# Designing a minibinder against mycoredoxin

The target is mycoredoxin from Actinomycetota: MTQSADAHGTCNDEGVNITENTNPPAGQVIMYSTTWCGYCNRLKTQLDRVGVSYTVVDIEDYDEAADWVQDMNGGNRTVPTLRFADGSALTNPSAIQVQARLAELAAL

The starting binder has 64 residues: SLYAYIKKRPKEAKESGDKKQLIKIMRETADIILDYYATTNPSGDEIDALEDAFAEFVKLAAAL

Backbone model:
Amino acid sequence: MTQSADAHGTCNDEGVNITENTNPPAGQVIMYSTTWCGYCNRLKTQLDRVGVSYTVVDIEDYDEAADWVQDMNGGNRTVPTLRFADGSALTNPSAIQVQARLAELAAL
Amino acid sequence: SLYAYIKKRPKEAKESGDKKQLIKIMRETADIILDYYATTNPSGDEIDALEDAFAEFVKLAAAL
């Protein structure tokens, strides 16, 4: 199944599709967020500090993204939730967890 | 201290020369830090310092 099956895609300059509810390319991460999310802002600050790149998707703007987040969190639309190239999720992670996951995936 | 431990781990991991072993040691280190967070609830400054130290570990691991 292609990333563009039933919706046109908008990709950022790193090739991360932000509209089609698909996994990011290897080495990239999507952070699902909302406008007023204290935990999201804290995590953004921490990731910026340690040099991890991420793409923010506001789940209030994208119903399929919100559904994915809900599915990953047992029925709750919990943010921040990060999505990785292997389709796995981290819910409200520390920067430690994000870095470790990226390094593990890079080693595959 | 935990900070000192984290700064020593990258050297130990790199000396193995085995990327799988390095990832294992990284994961073990991450687990120790996360357990420390859960049991002590450290200040934001201490969290920043630990995450900075772990980021250096990840950079050294990536060099292999």

Every structure and outcome below is a model's prediction, and none has been checked by experiment.

## The binder's second helix and its neighbors

What happens when the starting binder takes I33H and E51D?

Result: The calculation strongly disfavors the pair. The binder's Ile33 and Glu51 both start against the target's Ile96, and afterward the model cannot place the binder reliably. Polar histidine may be a poor partner for that hydrophobic side chain, and aspartate has less reach than glutamate.

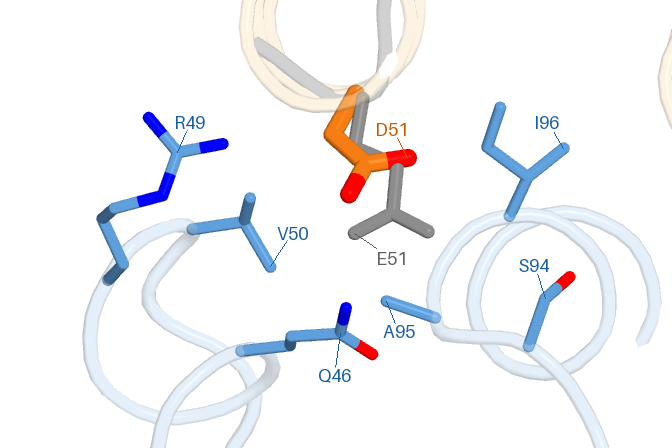
E51D near the target's Arg49, Val50 and Ile96, with the old side chain in gray, the new one in orange and target residues in blue. Each close-up shows one of several predicted models, with close polar atoms joined by dashes; a bond that most other predictions lack is treated as absent in the text.

How do K19H and L34Y fare?

Result: This variant is also heavily disfavored. Originally the binder's Lys19 touches the target's Ala107, and its Leu34 meets the target's Gln97. Rigid rings may fit these spots less easily, but the variant's pose is too uncertain to tell.

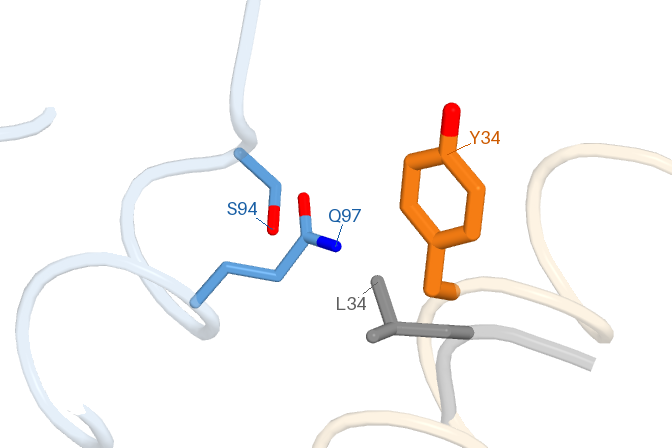
L34Y beside the target's Ser94 and Gln97.

## The third helix, opposite the target's Arg49 and Val50

What about D48N with E51D?

Result: The calculation has no real preference. The binder's Asn48 touches the target's Arg49 as aspartate did, while its Asp51 only grazes the surrounding residues, including the target's Ile96. Since E51D is tolerated here, I33H is the likelier cause of the first variant's decline. The starting binder remains the current lead.

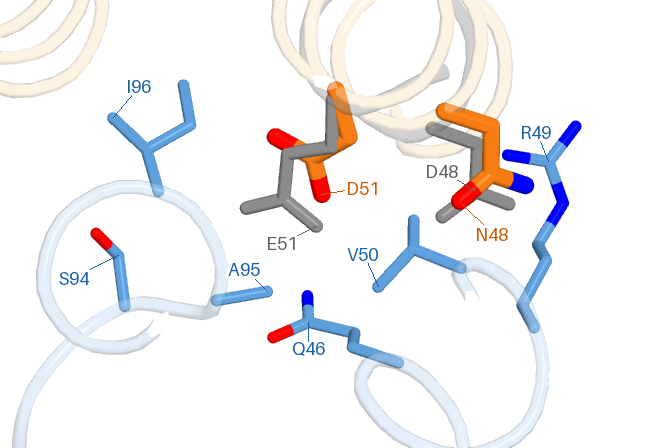
E51D and D48N near the target's Gln46, Arg49 and Ile96.

What do E51I and A55L do together?

Result: They are strongly favored by the calculation, and both carry forward into the current lead. Where glutamate met only the target's Ile96, the binder's Ile51 also rests against the target's Gln46, Arg49 and Val50, and gains a backbone hydrogen bond with the target's Gln99. The binder's Leu55 touches the target's Val50, as alanine did.

Elsewhere, the binder's Asp48 gains a salt bridge to the target's Arg49, and its Ala61 reaches the target's Ala103. A branched hydrocarbon at position 51 plausibly suits the valine, isoleucine and arginine stem around it better than a charge does.

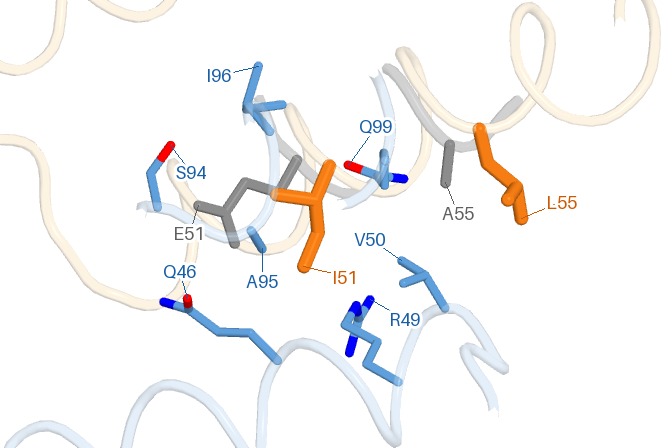
E51I and A55L among the target's Gln46, Arg49, Val50, Ile96 and Gln99.

## Along the target's C-terminal end

How does the current lead respond to I23F and A61W?

Result: The pair is strongly disfavored. In the current lead, the binder's Ile23 lies against the target's Glu104 and Ala107, and its Ala61 against the target's Ala103. The variant has no dependable bound arrangement. Alanines let helices approach closely, so large rings could hold them apart.

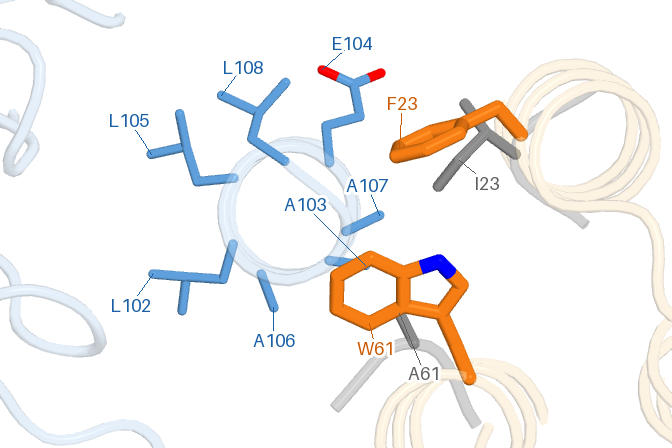
I23F and A61W, overlaid on the earlier pose, near the target's Ala103, Glu104 and Ala107.

What follows from R27A and A62L?

Result: The calculation disfavors them by a wide margin. Alanine cannot make the salt bridge that the binder's Arg27 forms with the target's Glu104, and leucine adds bulk where the binder's Ala62 just brushed the target's Ala106. Either could explain why the predicted docking becomes unreliable.

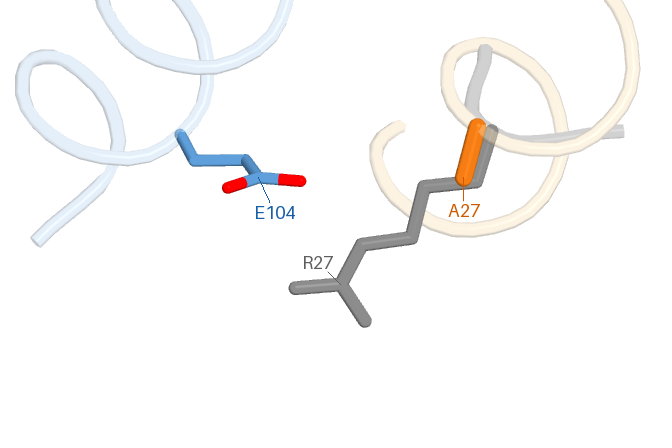
R27A, overlaid on the earlier pose, opposite the target's Glu104.

How about F57M and A61F?

Result: These too are heavily disfavored. The binder's Phe57 only skimmed the target's Ala103, while its Ala61 sat against that residue. The model no longer settles on a complex, perhaps because of crowding at position 61, though the methionine may contribute.

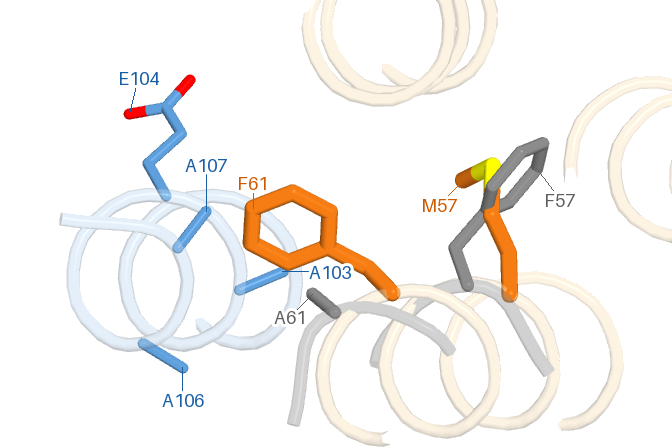
A61F and F57M, overlaid on the earlier pose, near the target's Ala103 and Ala106.

Where do R27W and A61Y lead?

Result: The variant is far less favored than the current lead. It gives up the positive charge facing the target's Glu104 and puts a ring where alanine met the target's Ala103. Both are plausible liabilities, and the pose is too uncertain to separate them.

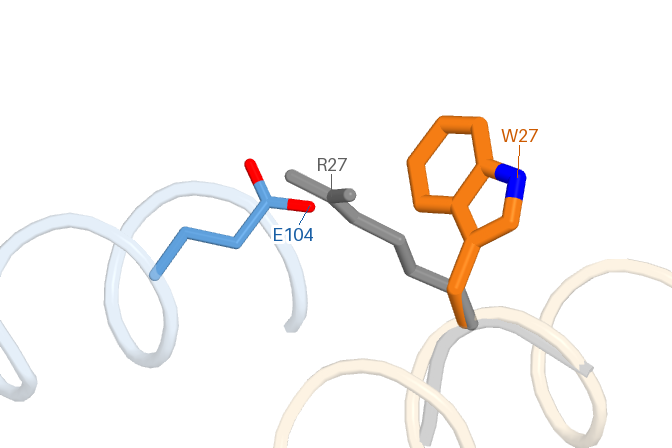
R27W, overlaid on the earlier pose, facing the target's Glu104.

## Around the target's Ile96 and Ala100, and farther out

What is the effect of L34E and I51D?

Result: The calculation strongly disfavors this combination. The binder's Glu34 gains a hydrogen bond to the target's Ser94 and keeps touching its Gln97, but loses leucine's contact with its Ile96. Of isoleucine's many partners, the binder's Asp51 retains only Ile96. One new hydrogen bond apparently cannot repay so much lost nonpolar contact.

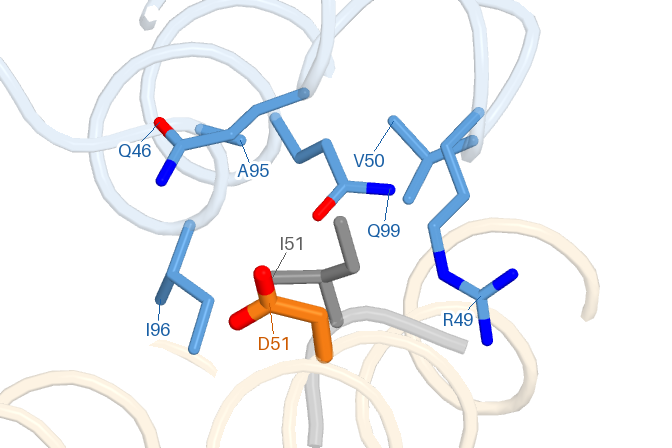
I51D among the target's Gln46, Arg49, Val50 and Ile96.

What comes of R27N and A30I?

Result: They are disfavored by a large margin. The binder's Asn27 hardly reaches the target's Glu104, and the salt bridge is gone. Position 30, which as alanine grazed the target's Ile96, now presses against the target's Ala100. Meanwhile the binder's Tyr37 and Ile51 both lose Ile96, and Ile51 loses the target's Arg49, suggesting that the added bulk shifts the helices.

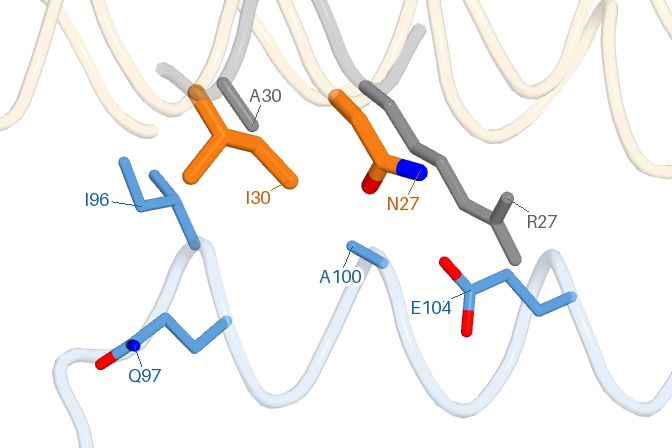
A30I and R27N near the target's Ile96, Ala100 and Glu104.

How are K19R and A61E received?

Result: Again the calculation strongly disfavors the variant. Arginine keeps the charge of the binder's Lys19, which touched the target's Ala107, whereas glutamate brings charge and length to the spot facing the target's Ala103. The second edit is chemically more drastic, but no trustworthy pose emerges to assign blame.

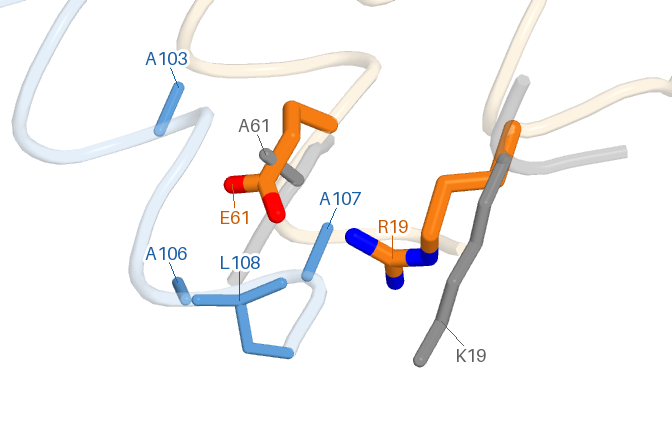
A61E and K19R near the target's Ala103 and Ala107.

What do P42T and I51E change?

Result: This pair is heavily disfavored. Binder position 42 lies in a loop and makes no lasting target contact with either residue. The restored Glu51 touches the target's Gln46 and Ile96, but loses its Arg49 and Val50 and the hydrogen bond with its Gln99. That fits a preference for isoleucine, although removing proline could also alter the binder's loop.

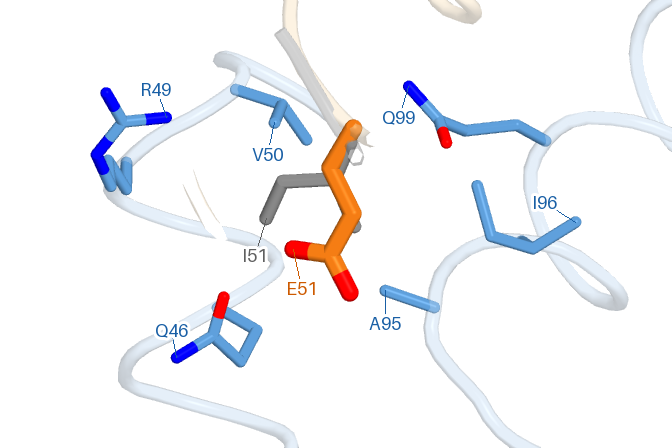
I51E near the target's Gln46, Val50, Ile96 and Gln99.

What happens with F54W and F57W?

Result: The two tryptophans are strongly disfavored. The binder's Phe54 was nestled against the target's Ile96, Gln99 and Ala100, with its Phe57 lightly meeting the target's Ala103. The model cannot dock the variant with any certainty, so the larger rings may exceed the available room.

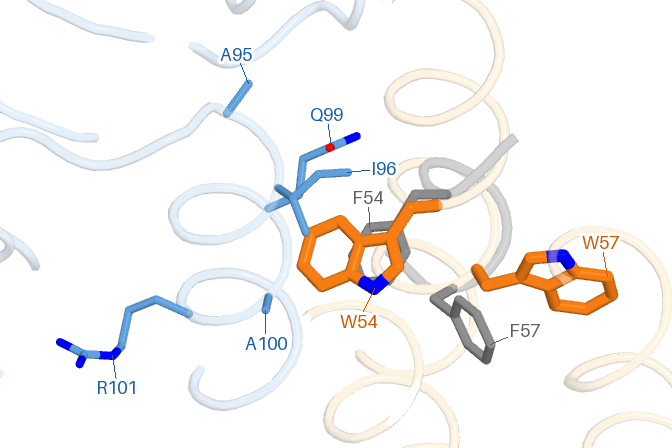
F54W and F57W, overlaid on the earlier pose, near the target's Ile96, Gln99 and Ala100.

## The edges of the interface and the first helix

How do Y5R and L55A compare with the current lead?

Result: The calculation favors them, and the current lead takes on both. Binder position 5, in the first helix, has no persistent target contact before or after, and Ala55 touches the target's Val50 just as leucine did. The contacts do not explain the gain. Still, leucine proves dispensable, which points to E51I as the source of the earlier improvement.

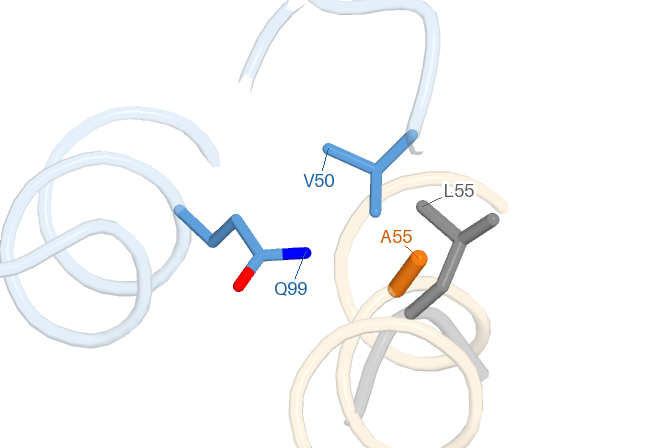
L55A beside the target's Val50 and Gln99.

What about L34V with A61E?

Result: This variant is disfavored by a wide margin. The binder's shorter Val34 keeps the target's Gln97 but loses its Ile96. The binder's Glu61 still touches the target's Ala103, yet its Lys19 loses both its contact and its backbone hydrogen bond with the target's Ala107. The interface seems to loosen in two places, despite small gains elsewhere.

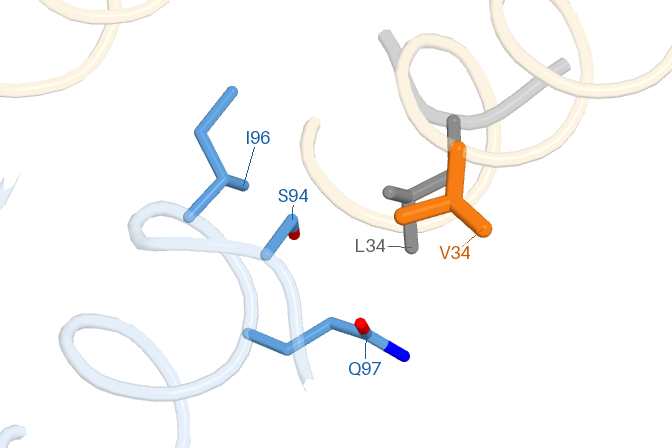
L34V near the target's Ser94, Ile96 and Gln97.

Where do I23T and L34M leave the design?

Result: They are disfavored by the calculation, though less severely. The binder's Thr23 only brushes the target's Glu104 and Ala107, which isoleucine covered, and its Arg27 sits less snugly against Glu104. The binder's Met34 keeps the target's Ile96 while trading its Gln97 for its Ser94. Lost hydrophobic surface at position 23 is a plausible cost.

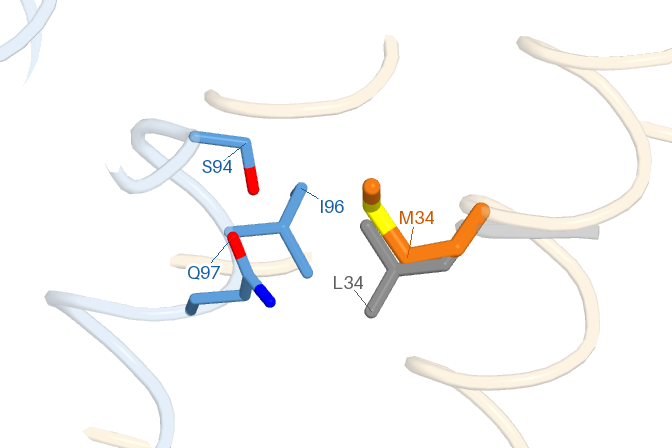
L34M beside the target's Ser94, Ile96 and Gln97.

What do D48S and V58S bring?

Result: The calculation disfavors the two serines. The binder's Ser48 still touches the target's Arg49 but cannot form aspartate's salt bridge, and its Ser58 makes only glancing contact with the target's Gln99, where valine fitted closely. Either loss could matter.

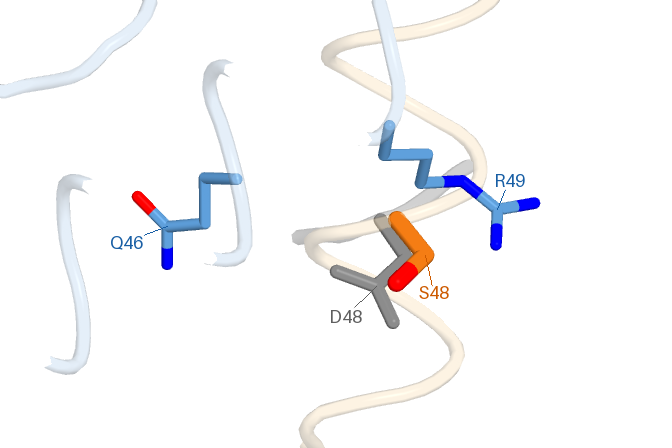
D48S near the target's Gln46 and Arg49.

## What mycoredoxin asks of a binder

The best design overall differs from the start by Y5R and E51I. It is strongly favored over the starting binder, and its interface is predicted with confidence.

Its sequence is: SLYARIKKRPKEAKESGDKKQLIKIMRETADIILDYYATTNPSGDEIDALIDAFAEFVKLAAAL

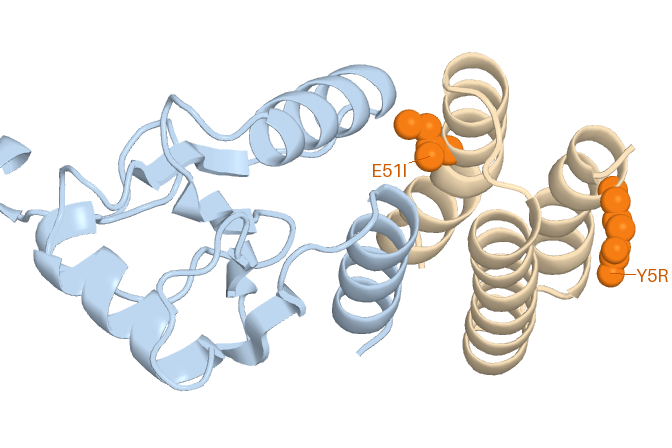
The final complex, with the target in pale blue, the binder in pale orange and the side chains that differ from the start as orange spheres.

The predictions favor a hydrophobic center around the target's Ile96, built from the binder's Ile33, Leu34, Tyr37, Ile51 and Phe54. The best-supported choice is isoleucine at position 51, which spans from that residue to the target's Val50. The binder's Ile23, Met26 and Val58 extend the nonpolar contact along the target's last helix, while alanine suffices at positions 55 and 61.

Around that center, the favored designs pair opposite charges: the binder's Arg27 with the target's Glu104, and the binder's Asp48 and Asp52 with the target's Arg49. The binder's Lys19 adds a hydrogen bond to the backbone of the target's Ala107.

The calculations argue against acidic residues at binder positions 34 and 51, larger side chains at 54 and 61, small polar replacements at 23 and 58, and removing the charge at 27. Because every variant carries two edits, these preferences are inferences from patterns rather than isolated effects.